# Editing an antibody Fv against a PepSY domain-containing protein

This site poses a mixed chemical problem: a binder must cover hydrophobic side chains from a helix and a strand, satisfy exposed backbone groups, and accommodate nearby acidic residues. The target is a PepSY domain-containing protein from Ferroplasmaceae, and the binder is an antibody Fv. All structures here, and the effects of all edits, are inferred by computation rather than measured.

Target: MDIQNLKDVKNVCLQNIKDIYGENIQEFTINSIVNNGNTWDVSTEFNFEGYHYTVYISLNSDGEIIKFNQVGKTKIG

Starting design: VH: EVQLVQSGAEVKKPGSSVKVSCKASGGNFYLSAFSWVRQAPGQGLEWMGGIIIAPDTTNYAQKFQGRVTITADESTSTAYMELSSLRSEDTAVYYCARAELSLIYYFDSWGQGTLVTVSS VL: NFMLTQPHSVSESPGKTVTISCTRSSGSIGRSGVYWYQQRPGSAPTTVIYRGDKRPSGVPDRFSGSIDSSSNSASLTISGLKTEDEADYYCQSYGGSETIIVFGGGTKLTVL

Predicted starting complex, target first:
């Protein structure tokens, strides 16, 4: 999928998160999006199955993941 | 291009365990997911479970929950599947299959298969 | 959980066209996508269709896939049948909150 705008970045990130973790993603939030020329660097947060996750993703212009870093996983409650 | 090489065939007694390895070369191991799929003689493909390397998350088919453990070792680019409490019905060829993180349901590479025979 | 149902076997003459169906028992087949694998005797499977209708590099364009949302089914169509197409074919899809992968029962294609 070509990345042409911020809506594309959000959609690609959410779909990848759903594919990687599971469909029932809650409270999905993008904290930052930075375009570094040929890459989009995205900071995300979300809840899934009782845990809160913080995940950094880098996408190329084709929407492929070139970096993935789960920096936080904290049990909710 | 990713190549997957699995450990050799094994003969096991009922009640024992088997651990099959799947060494990947090429591609980006960290940005991969690995699945284990088995095929009993004359039967179809059956997904057992998989691991997504970067988040280090595992998912198992309900049928195998509690008997299968899937792990990985990034330093050797190797995924493992261990099946415990073996029975004769577990006789099958066990395949590992790899997907990129961006298309984790697309198995773009398959190992050659490992025959595990469970007999008394 | 859901099941994928395929015909047990299909057969057709060289040069003709065959279609293999894959029907999903619950949940929408179109939203999850469908993947098709070819397995020749004694070999590991290989992918011939991904995401319903896309071909990996190196797969001939005589292989095509489609989705029919009204019957909740997918189809693999092979035109210009060749003897090397004789193989087992499996559809695959996914679903559920636990990222569950399911294969169809498989279809044995015989080229007459």

Numbering is sequential along each chain. Binder residues are marked VH or VL, and unmarked residues belong to the target.

At the start, VH L31, VH I52, VH A54, VH P55 and VH L101 cover a patch formed by helix residues I20 and Y21, loop residue I65, and strand residues I66 and F68. VH Y30, VH S102 and VH Y105 hydrogen-bond to the backbone of F68, I65 and D19, respectively. Each variant is compared with the baseline, the best design so far.

## VH L101I

Q: What happens when this CDR-H3 leucine becomes its isomer?

A: The prediction is essentially unchanged, and the baseline stays. Both side chains rest against I20, I65 and F68, suggesting that this hydrophobic spot accepts either branching pattern.

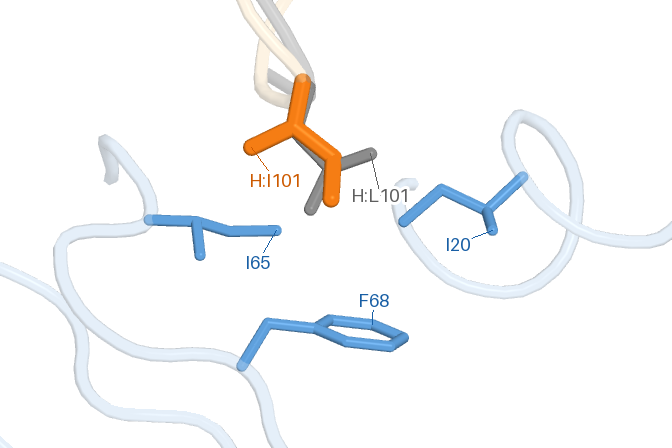
VH L101I beside I20, I65 and F68, with the old side chain gray, the new one orange and target residues blue. Here and below, any dashes link polar atoms that lie close in one sampled model; the text goes by what most predictions agree on, which may be fewer bonds.

## VH Y30F and VH I104Y

Q: What comes of removing a hydroxyl in CDR-H1 and adding a ring in CDR-H3?

A: A large predicted loss. In the baseline, VH Y30 bonds to the F68 backbone and VH I104 lies against D19, but the variant cannot be placed reliably. A missing hydrogen bond, crowding by the ring, or both could be responsible.

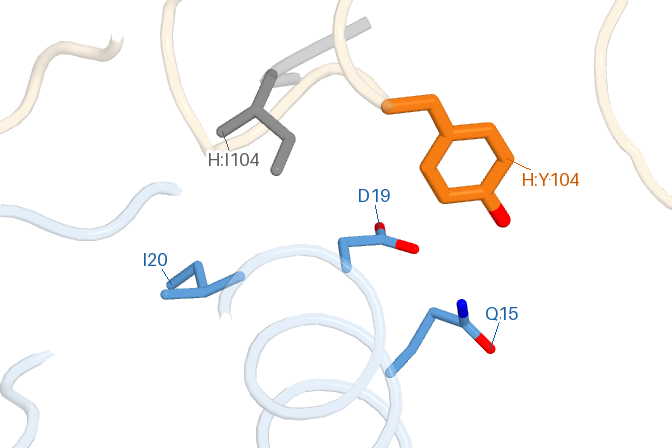
VH I104Y, overlaid on the baseline pose, with Q15, D19 and I20.

## VH P55I

Q: How does isoleucine compare with proline in CDR-H2?

A: It brings a predicted gain and enters the baseline. Isoleucine keeps proline's contacts with Y21 and F68 and adds Q70. Its greater reach probably covers more of the strand, though removing proline may also relax the loop.

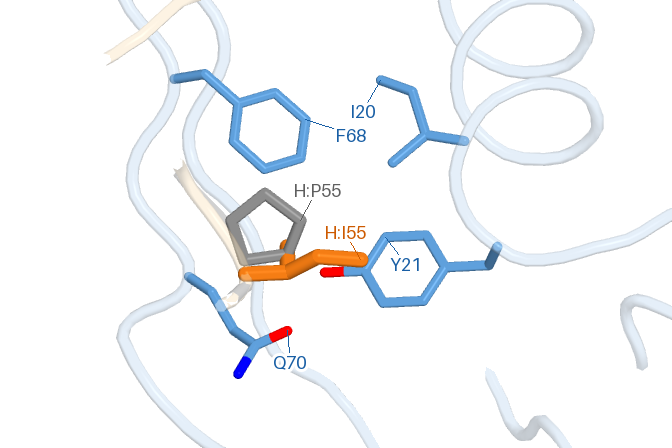
VH P55I with I20, Y21, F68 and Q70.

## VH S102I

Q: What if a small polar residue in CDR-H3 turns hydrophobic?

A: The predicted loss is large. Serine hydrogen-bonds to the I65 backbone, whereas the variant has no dependable binding geometry. Isoleucine lacks a hydroxyl and may be too bulky to approach the backbone so closely.

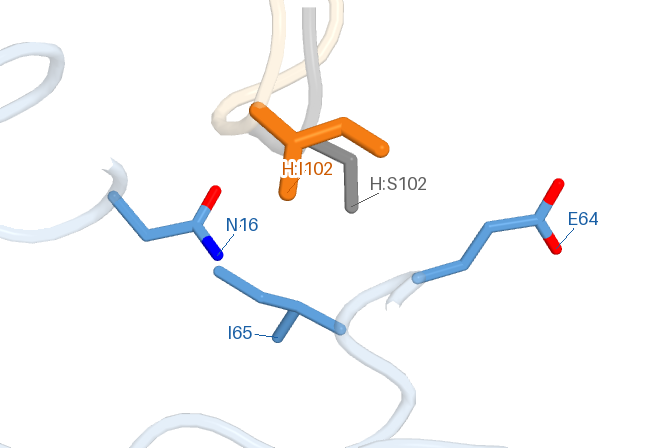
VH S102I with N16, E64 and I65.

## VH I104F

Q: How does phenylalanine fare at this CDR-H3 position?

A: It causes a large predicted loss. The baseline isoleucine sits against D19 and I20, while the variant's contacts are uncertain. Together with the earlier tyrosine variant, this suggests that an aromatic ring fits poorly against the helix here.

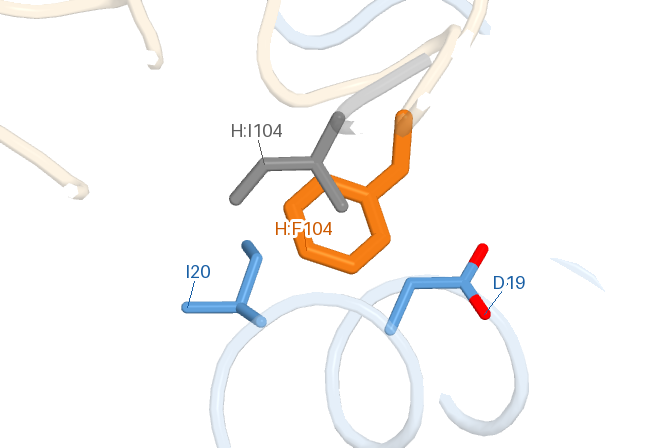
VH I104F with D19 and I20.

## VH Y30F and VH S102D

Q: What follows from phenylalanine in CDR-H1 plus aspartate in CDR-H3?

A: The pair gives a large predicted loss, with no trustworthy model of the complex. The original residues bond to the backbone of F68 and I65. Neither new side chain normally donates a hydrogen bond, and nearby E64 may repel aspartate, but the two effects cannot be separated.

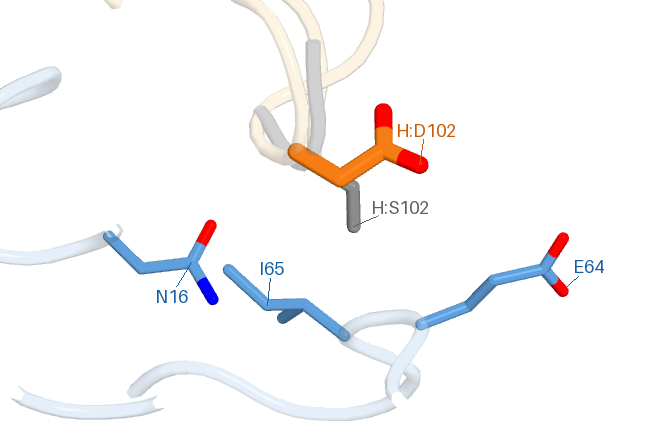
VH S102D, overlaid on the baseline pose, with N16, E64 and I65.

## VH L31I

Q: Does the branch point of this CDR-H1 side chain matter?

A: Yes, moving it yields a predicted loss. Leucine touches I66 and F68, but isoleucine reaches only I66. Elsewhere, VH Y105 loses its hydrogen bond and packing with D19, so the local change in shape may shift how the Fv sits.

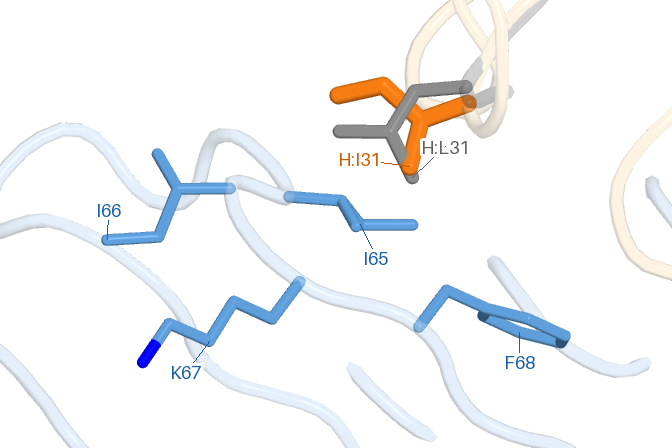
VH L31I with I65, I66, K67 and F68.

## VH S102H and VL S97H

Q: What do histidines do in place of serines in CDR-H3 and CDR-L3?

A: They produce a large predicted loss and leave the binder's position unresolved. Beforehand, VH S102 bonds to the I65 backbone and VL S97 only grazes E23. Crowding near I65 would fit the other VH S102 variants, although the VL edit may contribute.

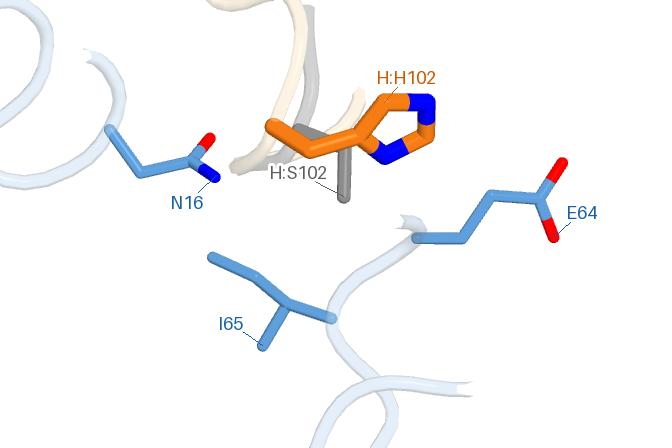
VH S102H with N16, E64 and I65.

## VH I55P and VH S102T

Q: What if proline returns to CDR-H2 while threonine enters CDR-H3?

A: A large loss is predicted, and the new contacts cannot be assigned. The reversion removes the isoleucine that spans Y21, F68 and Q70. Threonine keeps a hydroxyl that could bond to I65, but its extra methyl may interfere. Its effect alone is unknown.

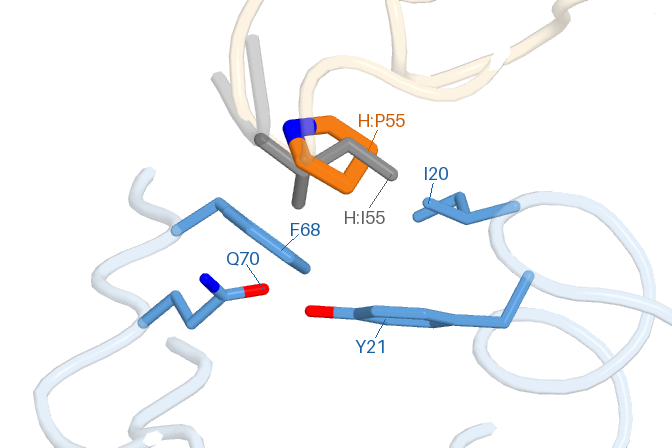
VH I55P with I20, Y21, F68 and Q70.

## VH S102D and VL G96K

Q: How does the design respond to an acid in CDR-H3 and a base in CDR-L3?

A: With a large predicted loss. VL G96 brushes E23, which lysine could in principle pair with, but no credible arrangement emerges to show this. Disrupting the VH S102 bond to I65 is a plausible cause, as is losing glycine's flexibility.

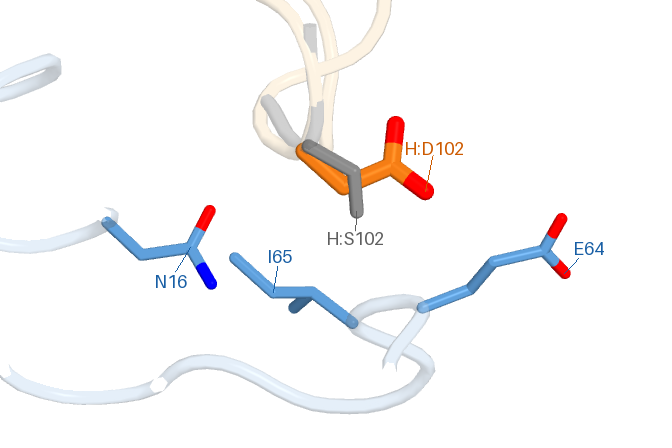
VH S102D, placed on the baseline pose, beside N16, E64 and I65.

## VH Y30L and VL G96N

Q: What is the effect of leucine in CDR-H1 with asparagine in CDR-L3?

A: The result is a large predicted loss, without a settled binding mode. Leucine's side chain cannot reproduce tyrosine's hydrogen bond to F68, and asparagine adds bulk where glycine skims E23. Either change could matter.

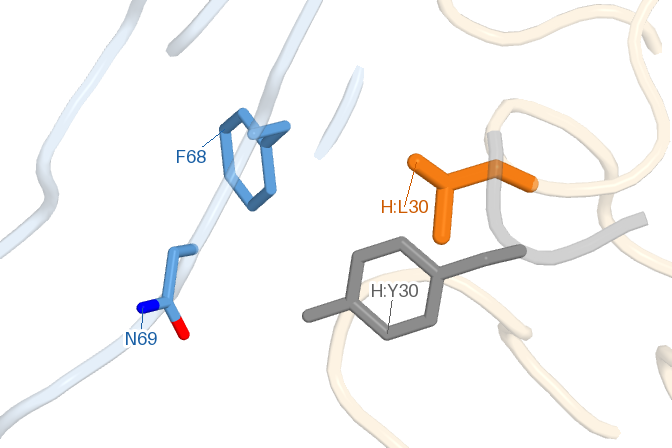
VH Y30L with F68 and N69.

## VH L31V and VH I55V

Q: How do valines perform in CDR-H1 and CDR-H2?

A: Together they bring a large predicted loss. In the baseline, VH L31 covers I66 and F68, and VH I55 covers Y21, F68 and Q70. The variant's placement is unclear, but shortening both side chains probably leaves this patch poorly filled.

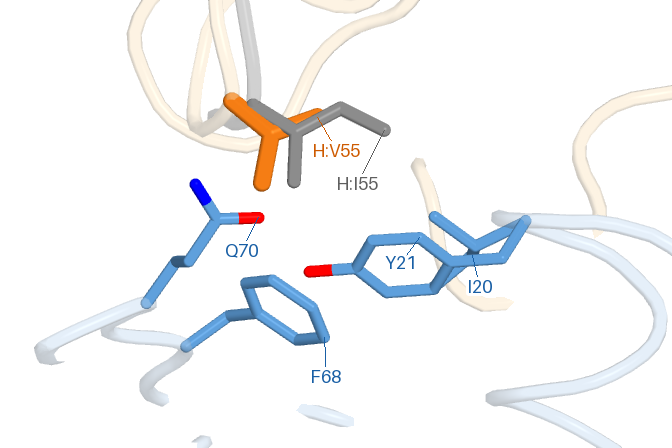
VH I55V, overlaid on the baseline pose, with I20, Y21, F68 and Q70.

## VH Y105M

Q: What happens when methionine replaces this CDR-H3 tyrosine?

A: A large predicted loss follows, with no reliable picture of the interface. Tyrosine both lies against D19 and bonds to its backbone. Flexible methionine offers neither a flat ring nor a hydroxyl, and either may be needed.

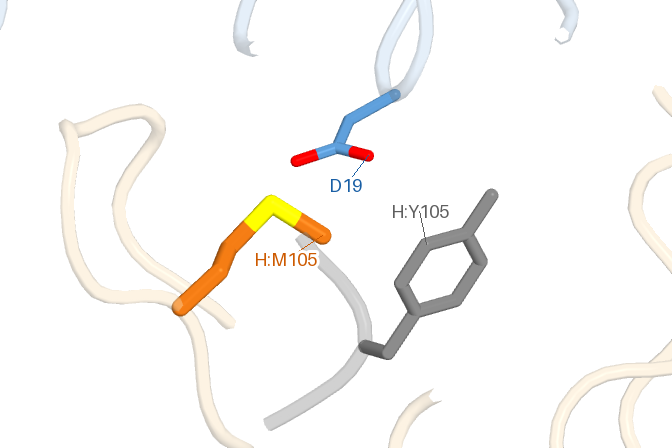
VH Y105M, overlaid on the baseline pose, with D19.

## VL T99K

Q: What does lysine do in place of this CDR-L3 threonine?

A: It gives a predicted gain and is carried forward. Threonine makes only glancing contact with D19, I20 and Y21, whereas lysine hydrogen-bonds to the I20 backbone and lies along Y21. Its length likely lets the amine reach exposed carbonyls at the helix end.

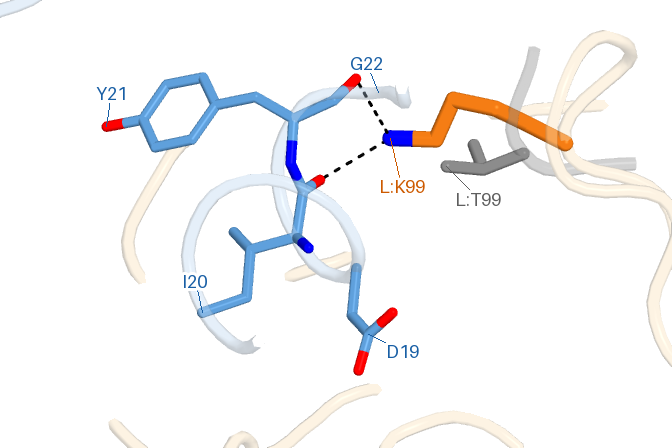
VL T99K with D19, I20, Y21 and G22.

## VH E100T and VL S32Y

Q: What comes of removing an acid from CDR-H3 and adding tyrosine to CDR-L1?

A: The outcome is a predicted gain, and both edits join the baseline. VH position 100 has no steady target contact before or after, while VL position 32 goes from none to a light touch on E23. These contacts do little to explain the gain. Less negative charge near an acidic site may help, but neither edit is tested alone.

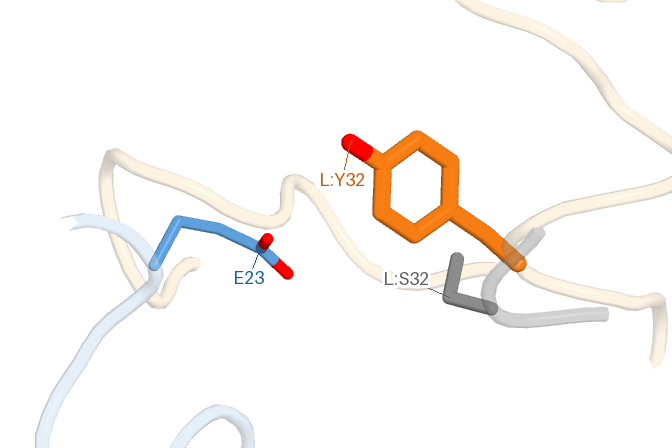
VL S32Y with E23.

## VH P55I, VH E100T, VL S32Y and VL T99K together

The best design carries these four edits and shows a large predicted gain over the start.

Final design: VH: EVQLVQSGAEVKKPGSSVKVSCKASGGNFYLSAFSWVRQAPGQGLEWMGGIIIAIDTTNYAQKFQGRVTITADESTSTAYMELSSLRSEDTAVYYCARATLSLIYYFDSWGQGTLVTVSS VL: NFMLTQPHSVSESPGKTVTISCTRSSGSIGRYGVYWYQQRPGSAPTTVIYRGDKRPSGVPDRFSGSIDSSSNSASLTISGLKTEDEADYYCQSYGGSEKIIVFGGGTKLTVL

Its interface is modelled with moderate confidence. VL K99 bonds to the backbone of both I20 and Y21, and the unedited VL R31 forms a salt bridge with E23.

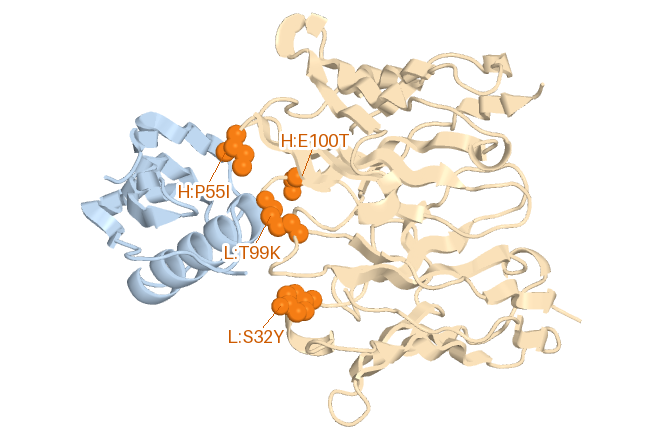
The final complex, with the target pale blue, the binder pale orange and side chains that differ from the start as orange spheres.

## What this target wants from a binder

The predictions favor aliphatic side chains over the patch around I20, Y21 and F68: leucine at VH 31, isoleucine at VH 55 and VH 104, and either at VH 101. Around them, they favor keeping the hydrogen-bonding residues VH S102, VH Y105 and VH Y30, although VH Y30 is only ever edited alongside another position. At the helix end and the acidic loop beyond it, long basic side chains appear well suited, as with VL K99 and VL R31.

The same predictions argue against aromatic rings at VH 104, bulkier replacements for VH S102, isoleucine at VH 31, and shortening VH 31 and VH 55 together. They favor preserving the hydrogen bonds to the target's backbone while extending contact at the edges of the hydrophobic patch.